# A minibinder against a MutT-like protein: review of the interface

This site on a MutT-like protein poses a problem of mixed charge. Helical glutamates lie among arginines, a tryptophan and a loop rich in serine and threonine. A binder has to displace water from these polar groups and offer them suitable partners in return. The starting design, an 89-residue minibinder, approached the site with its helices 3 and 4.

All structures and binding effects here were computed rather than measured, and they may be mistaken.

Target sequence: MLLYMSQPQEATSPPLHSVSVAGVVVREDGRLLAIRRADNGTWELPGGVLELDETPETGVAREVWEETGIRVEVDELTGVYKNTTRGIVALVFRCKPSGGVERTSSESTAVSWLTPDEVSERMAEVYAIRLLDALDGAGPHVRSHDGKHLIPAG

Starting binder: MEDFFYEFLPYRDGDKEDLKKLFEEMYKKLSKKYGVDKEELREKLFKDFEKNYLKNIGKLSDEEFKESIEWFAAQFKRYLRRKRRRRYQ

Modelled complex:
């Protein structure tokens, strides 16, 4: 009766991270889609937790749709951003709007199309850089931060 | 789940009170089907629908109205996912 398999050598678990996805939605006039969070009033790009049963690209499209009412075509990965304090790895994709109209959910107070300058003015640096990274054609970027400040790569 | 929300299509230009009655029936059905509290569902989701649809009632094309219902259905799916996570935290 045995066949059994060995116990995993790693009885202790590896560190746990959550994976999030987000979209930098670039409109033809160069403006970028952003939401203002209801819980803390900050501006962010649309995104959220990647669910187990979806690909990163379908997760991005779903999060953008759910948070903003905008349908998108997901283009390419433009950056990977790790929050070392919270253990979050965010996969960020450039997107193009393909339909829908702006809608706010109960978790946001505003959905707006911001210029790159407005992004730099209204968003914390560690989040604003994700939108700007999607525009420079040099990606994908890999960056880390502690929630407030970027951590140099080395 | 979309079937419940498509019951709203005949009411695109409808009376706000008639729509509220449809919401009450919808919440009852969804509460029973998914085991969630009807009053919490009503309180959290009706405001989204009001903000994004009822302000524009009668001004939407058929396609825009259908899309609003699809978005509202997506808000319910999002609510269920968030509720499940809170239960396990």

Each round made two replacements in the baseline, the best design up to that point. Replaced residues always belong to the binder, and target residues are identified as such.

## Helix 4 and the target's charged face

The first round combined Arg81→Asp and Arg82→Gln. Arg81 had formed salt bridges with target Glu51 and Glu66, despite lying near target Arg62, and Arg82 had paired with target Glu107. The variant was predicted to bind far less tightly than the baseline. No reliable pose emerged, probably because both positive charges were gone and a carboxylate now faced glutamates.

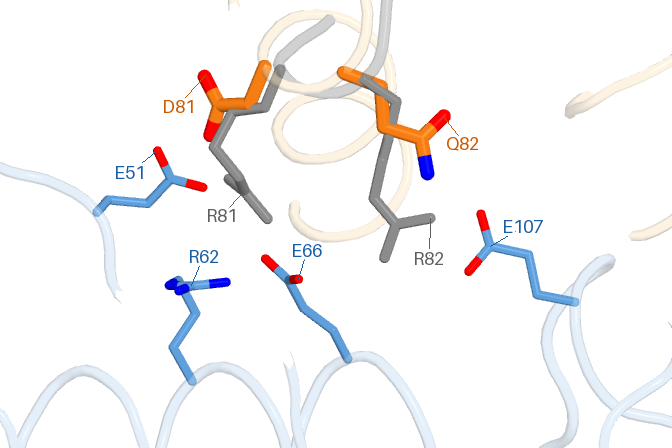
Arg81→Asp and Arg82→Gln laid onto the earlier pose near target Glu51, Arg62, Glu66 and Glu107, with old side chains gray, new ones orange and target residues blue. These views use one predicted model apiece and draw its polar contacts as dashes; only those that persist from model to model count as bonds in the text.

Trp71→Gln came with Arg81→Gln, again altering the partner of target Glu51 and Glu66. Trp71 had rested against target Trp65, Arg103, Thr104 and Ser105 and hydrogen-bonded to the Trp65 backbone. With these applied, modelled binding weakened greatly. The binder could not be placed with confidence. Glutamine offers neither an indole's broad surface nor arginine's charge, and either loss could have been responsible.

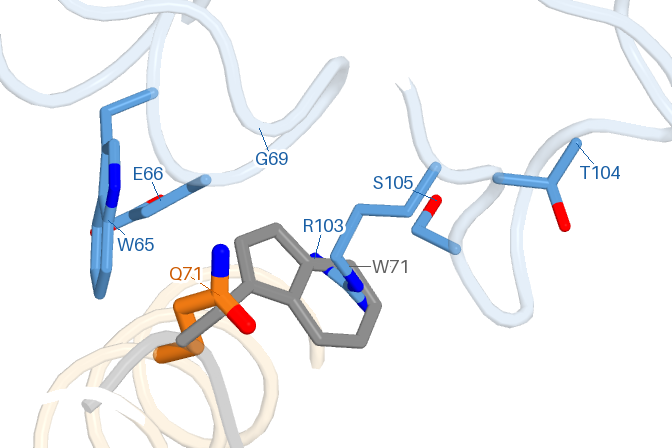
Trp71→Gln beside target Trp65, Arg103, Thr104 and Ser105.

Next came Asn52→Gln and Glu67→Asp. Asn52 had lain against target Arg103 and bonded to the target's Thr104 backbone, while binder Glu67 had bridged to target Arg71 and Arg103. The pair made predicted binding about the same, and the baseline stayed. Asp67 kept both bridges and touched target Trp65, suggesting that a shorter acid sufficed. Gln52 found no lasting partner, and binder Asp48 let go of target Ser105 and Ser106, at no evident net cost.

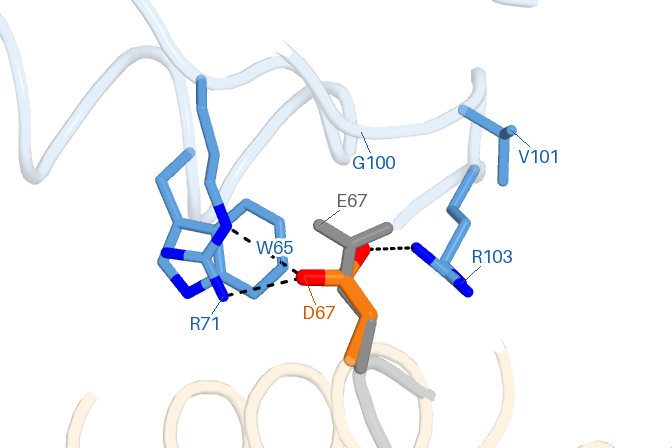
Glu67→Asp among target Trp65, Arg71 and Arg103.

Trp71→His was then paired with Arg81→Gln, changing the ring between target Trp65 and the loop along with the partner of target Glu51 and Glu66. This was expected to weaken binding severely. Again there was no dependable pose. Histidine may be too small to stand in for tryptophan, but the shared Gln81 could explain both Trp71 results.

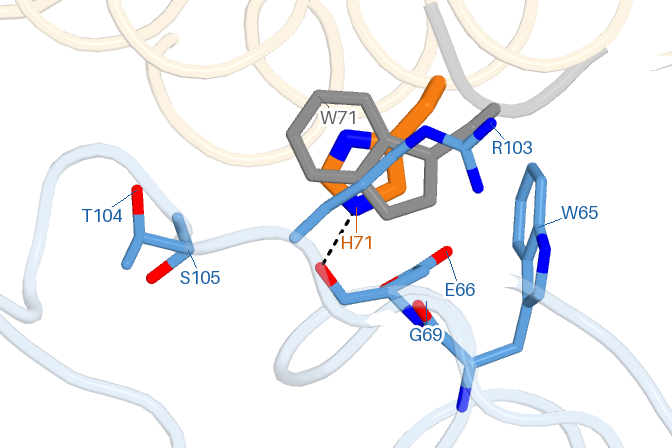
Trp71→His beside target Trp65, Arg103, Thr104 and Ser105.

## Helix 3, the target loop and nearby helix 4

Lys51→Phe and Glu70→Asp replaced a hydrogen-bond donor to target Thr104 and a salt-bridge partner of target Arg71, respectively. Computed binding went down. Phe51 made no consistent contact, Asp70 only grazed target Trp65 and Arg71, and binder Asp48 left the loop. Phenylalanine's ring cannot donate that hydrogen bond, and aspartate was probably too short for the bridge.

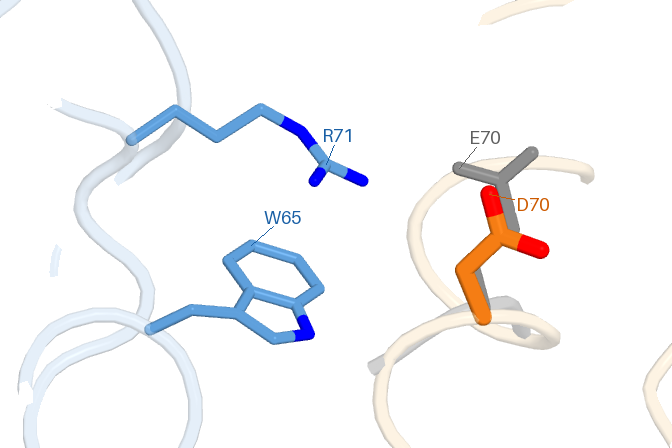
Glu70→Asp near target Trp65 and Arg71.

The next round made Asp48→Glu and Glu70→Arg. Asp48 had sat against target Ser105 and Ser106, bonding to the latter's backbone, and Glu70 had paired with target Arg71. The variant was modelled as binding less tightly than the baseline. Arg70 lay against target Trp65 without the bridge, while Glu48 and binder Lys51 and Asn52 all lost hold of the loop. Reversing the charge opposite an arginine plausibly contributed, as may the longer side chain at 48.

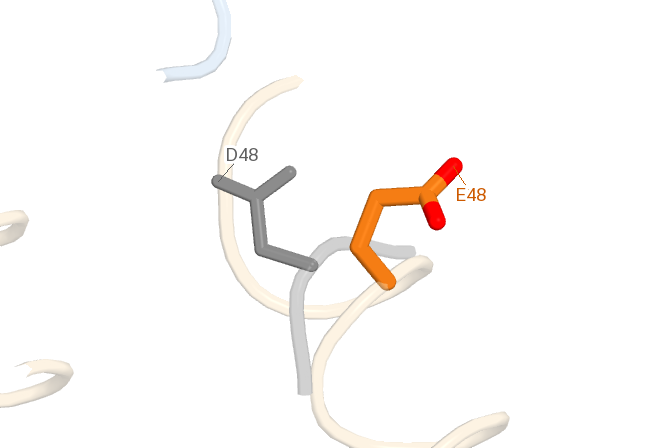
Asp48→Glu, with the old binder laid onto the new pose and no target residue close enough to draw.

Lys44→Met and Glu64→Gln changed residues that had only brushed target Ser106 and Arg103, respectively. When they were applied, predicted binding weakened. Met44 remained marginal, Gln64 had no steady partner, and Asp48 came off the loop. The contacts explain this poorly, since Asp48 had also detached in the Asn52→Gln round without a net penalty.

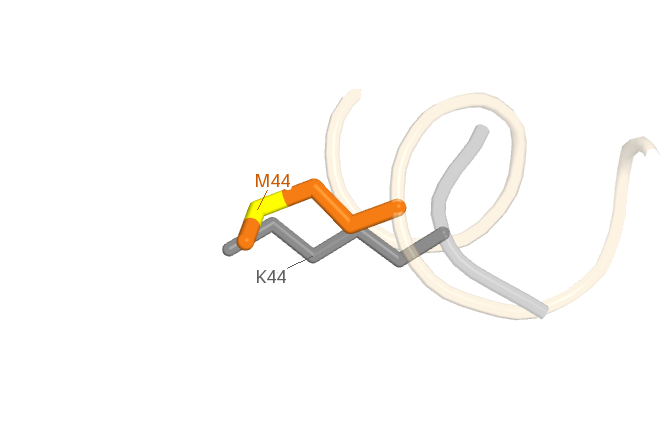
Lys44→Met, with no target residue near enough to be drawn.

Asp48→Pro was tried with Tyr79→Phe. Asp48 had packed and hydrogen-bonded at the target's serine pair, whereas Tyr79 had no regular target contact. Together they made computed binding stronger, and this variant became the baseline. Pro48 kept the packing on target Ser105 and Ser106 without the hydrogen bond, and Phe79 stayed out of contact. Binder Lys51 lost its bond to target Thr104, and binder Arg78 moved away from target Arg62 and Glu63. Proline may have stiffened the backbone facing the loop, though an effect of Phe79 on the fold is also possible.

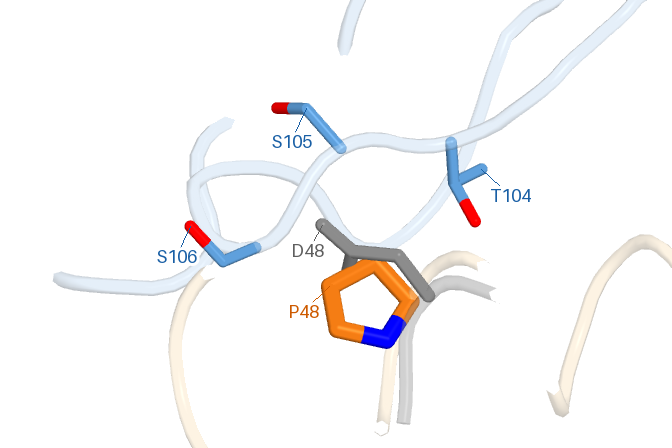
Asp48→Pro beside target Thr104, Ser105 and Ser106.

## Along helix 4, from the target's Trp65 to its Glu51

Glu70→Pro and Arg85→Glu followed. Glu70 had bridged to target Arg71, and Arg85 had bridged to target Glu51 while touching target Val49. The pair was expected to weaken binding sharply. The binder shifted, leaving Pro70 barely against target Trp65 and Glu85 unpartnered. Both bridges vanished, and proline may also have distorted the helix.

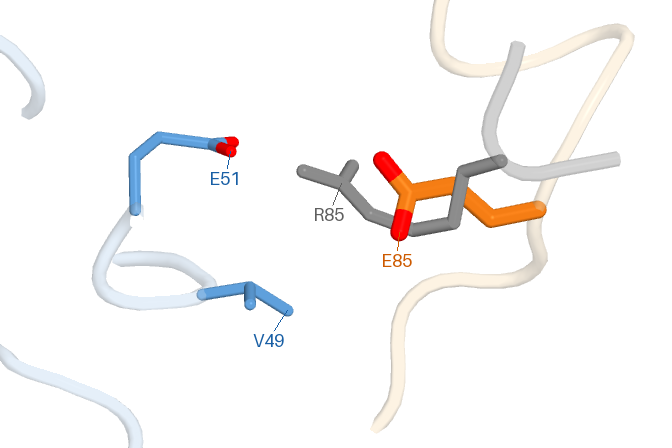
Arg85→Glu near target Val49 and Glu51.

Pro48→Val came with Gln75→Asn. Pro48 had covered target Ser105 and Ser106, and Gln75 had bonded to the backbone of target Glu66. Predicted binding fell steeply. In a shifted pose, Val48 packed only on Ser106, Asn75 lost the hydrogen bond, and binder Glu67 parted from target Arg103. Asparagine probably lacked the reach, although valine's share cannot be separated.

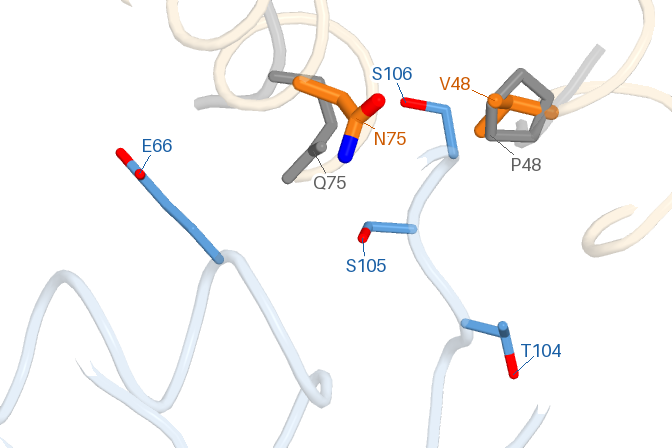
Pro48→Val and Gln75→Asn near target Glu66, Ser105 and Ser106.

Ala74→His and Arg81→Lys altered a residue that had skimmed target Trp65 and Glu66 and the arginine spanning target Glu51 and Glu66. The variant was predicted to bind much less tightly than the baseline. His74 packed on both its neighbors and bonded to Glu66, but the pose moved and Lys81 had no stable contact. Histidine may have crowded the interface, or lysine may have been unable to span two carboxylates as arginine's forked tip can.

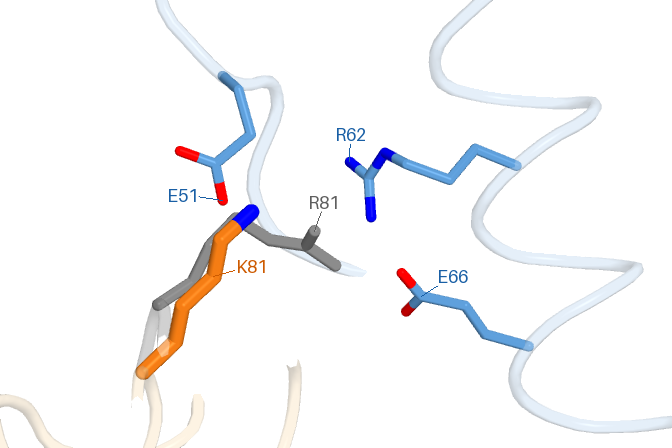
Arg81→Lys near target Glu51, Arg62 and Glu66.

Glu67→Met was combined with Arg81→Glu. Binder Glu67 had touched target Trp65 and bridged to target Arg71 and Arg103, while Arg81 had held target Glu51 and Glu66. With both applied, computed binding weakened drastically. No credible pose was found, consistent with removing an acid opposite arginines while adding one opposite glutamates.

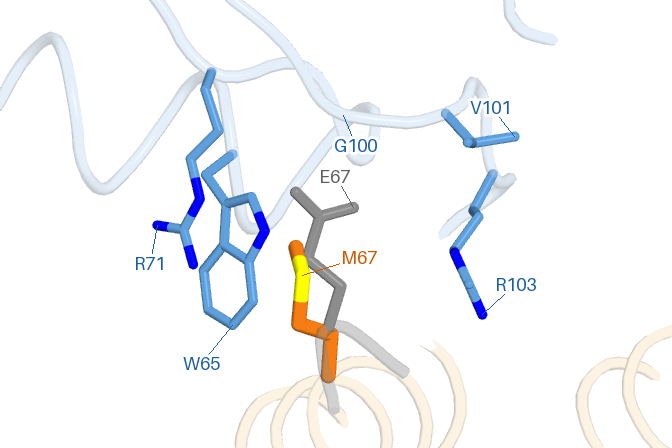
Glu67→Met among target Trp65, Arg71 and Arg103.

Ala74→Ser accompanied Arg82→Lys. Ala74 had scarcely reached target Trp65 and Glu66, and Arg82 had paired with target Glu107. These made predicted binding stronger, and both were carried into the new baseline. Ser74 hydrogen-bonded to Trp65, and Lys82 preserved the bridge. Binder Arg78 regained target Glu63, near target Arg62, while binder Glu67 lost target Arg71. A hydroxyl that adds a bond with little bulk is a plausible cause, though serine was never tested alone.

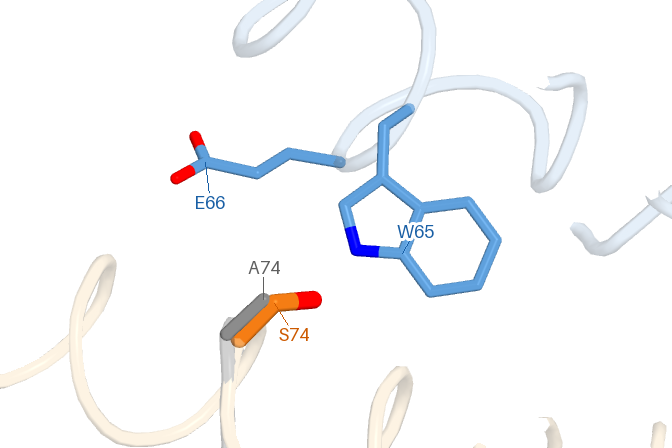
Ala74→Ser beside target Trp65 and Glu66.

## The flanks and the acidic patch

Glu70→Val and Lys82→Ile put branched hydrocarbons in place of the partners of target Arg71 and Glu107. They were expected to weaken binding greatly. Each new side chain only grazed its former partner, and binder Glu67 switched from target Arg103 to Arg71. The nonpolar groups apparently offered too little packing to repay the lost bridges.

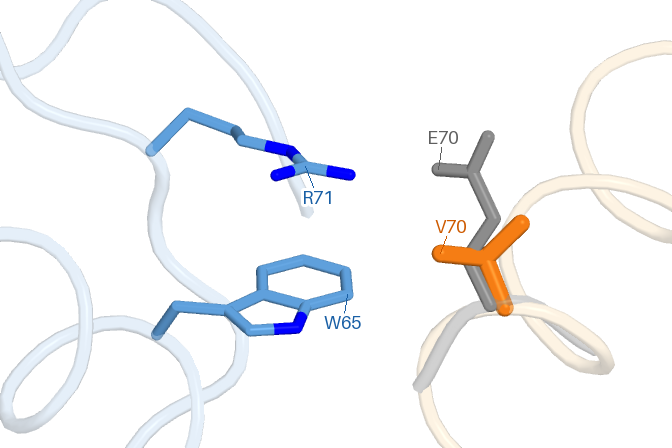
Glu70→Val near target Trp65 and Arg71.

Lys51→Arg and Ser68→Gly came next. In this baseline, Lys51 only brushed target Thr104 and Thr109, and Ser68 only brushed target Arg103. Modelled binding stayed roughly level, and neither replacement was kept. Arg51 hydrogen-bonded to target Thr104 and the backbone of Thr104 and Ser105, while Gly68 remained peripheral. Exposed bonds may have added little, or glycine's poor helix propensity may have offset them.

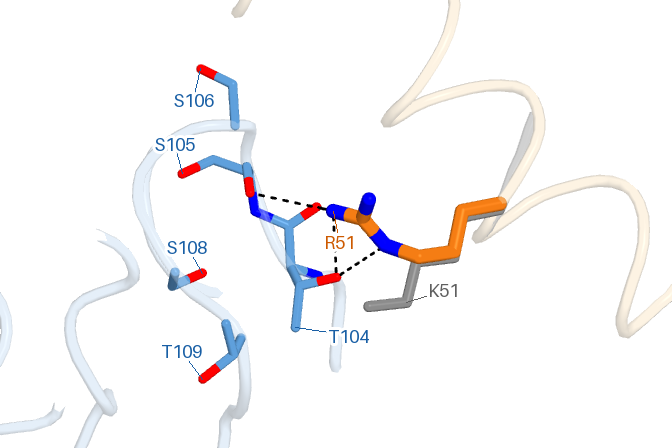
Lys51→Arg near target Thr104, Ser105 and Thr109.

Lys82→Val and Arg85→Glu replaced the partners of target Glu107 and Glu51. The variant was computed to bind far less tightly than the baseline. Val82 had no persistent contact, Glu85 sat near the like-charged Glu51, and the displaced binder lost packing against the loop. Repulsion together with the missing bridges probably moved it.

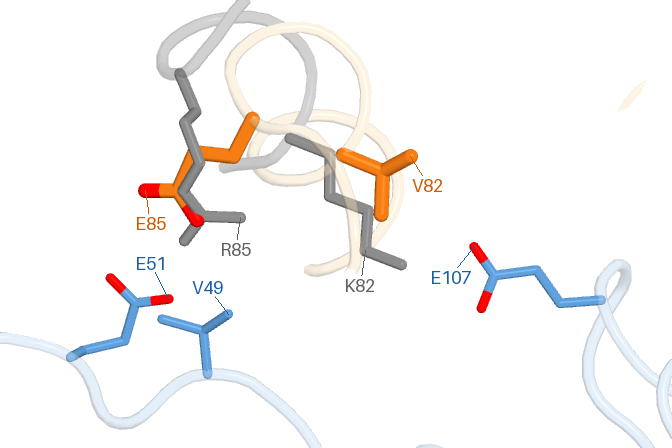
Arg85→Glu and Lys82→Val near target Val49, Glu51 and Glu107.

Arg78→Asn was paired with Arg81→Trp. Arg78 had bridged to target Glu63, Glu66, Glu67 and Glu107, and Arg81 to target Glu51 and Glu66. When these were applied, predicted binding weakened markedly. Asn78 managed a hydrogen bond to Glu66, Trp81 hardly touched Glu51, and binder Ser74 lost its bond to target Trp65. Neutral side chains seemingly could not satisfy this cluster of acids.

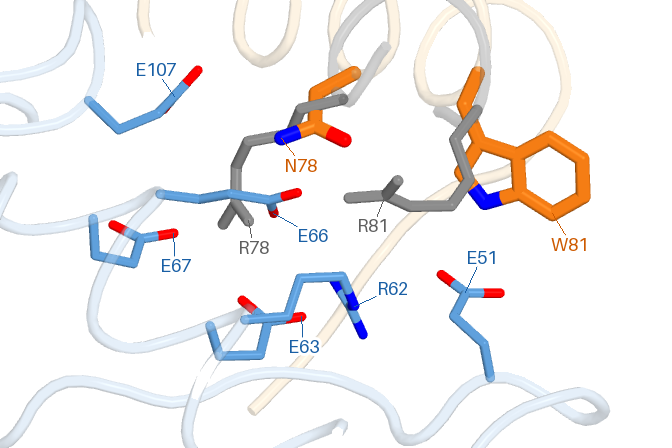
Arg78→Asn and Arg81→Trp facing target Glu51, Glu63, Glu66, Glu67 and Glu107.

## What the target asks of a binder

The best design carried Asp48→Pro, Ala74→Ser, Tyr79→Phe and Arg82→Lys. It was predicted to bind far better than the start, with a confidently modelled interface.

Final binder: MEDFFYEFLPYRDGDKEDLKKLFEEMYKKLSKKYGVDKEELREKLFKPFEKNYLKNIGKLSDEEFKESIEWFASQFKRFLRKKRRRRYQ

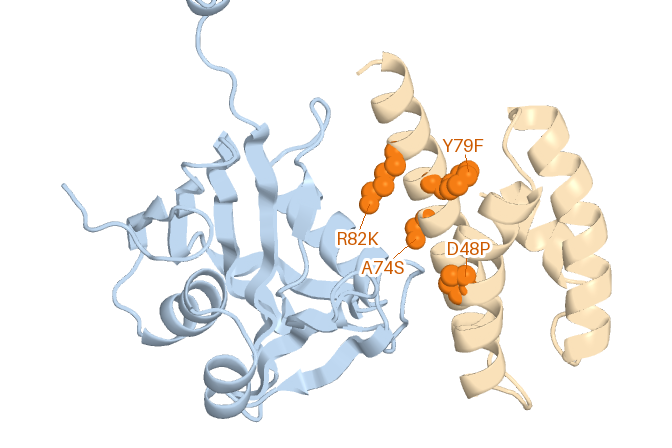
The final complex, with the target pale blue, the binder pale orange and side chains that differ from the start as orange spheres.

The predictions favor a helix 4 that mirrors the target's charges. Binder Arg78, Arg81 and Arg85 faced the glutamates, with lysine or arginine at 82 for target Glu107. Every variant lacking Arg81 fared far worse, even with lysine there. Opposite the target's arginines, the models favor glutamate at binder position 70 and either acid at 67.

Between these charged ends, the predictions favor keeping binder Trp71 against target Trp65 and the loop, a small hydroxyl at 74, and glutamine's reach at 75. On helix 3, they favor Pro48 against the target's serine pair, while positions 51 and 52 appeared more tolerant.

The changes to avoid, on these predictions, are charge reversals, hydrophobic replacements for salt-bridge partners, and probably bulk at 74. Because replacements always came in pairs, each single-position preference remains an inference.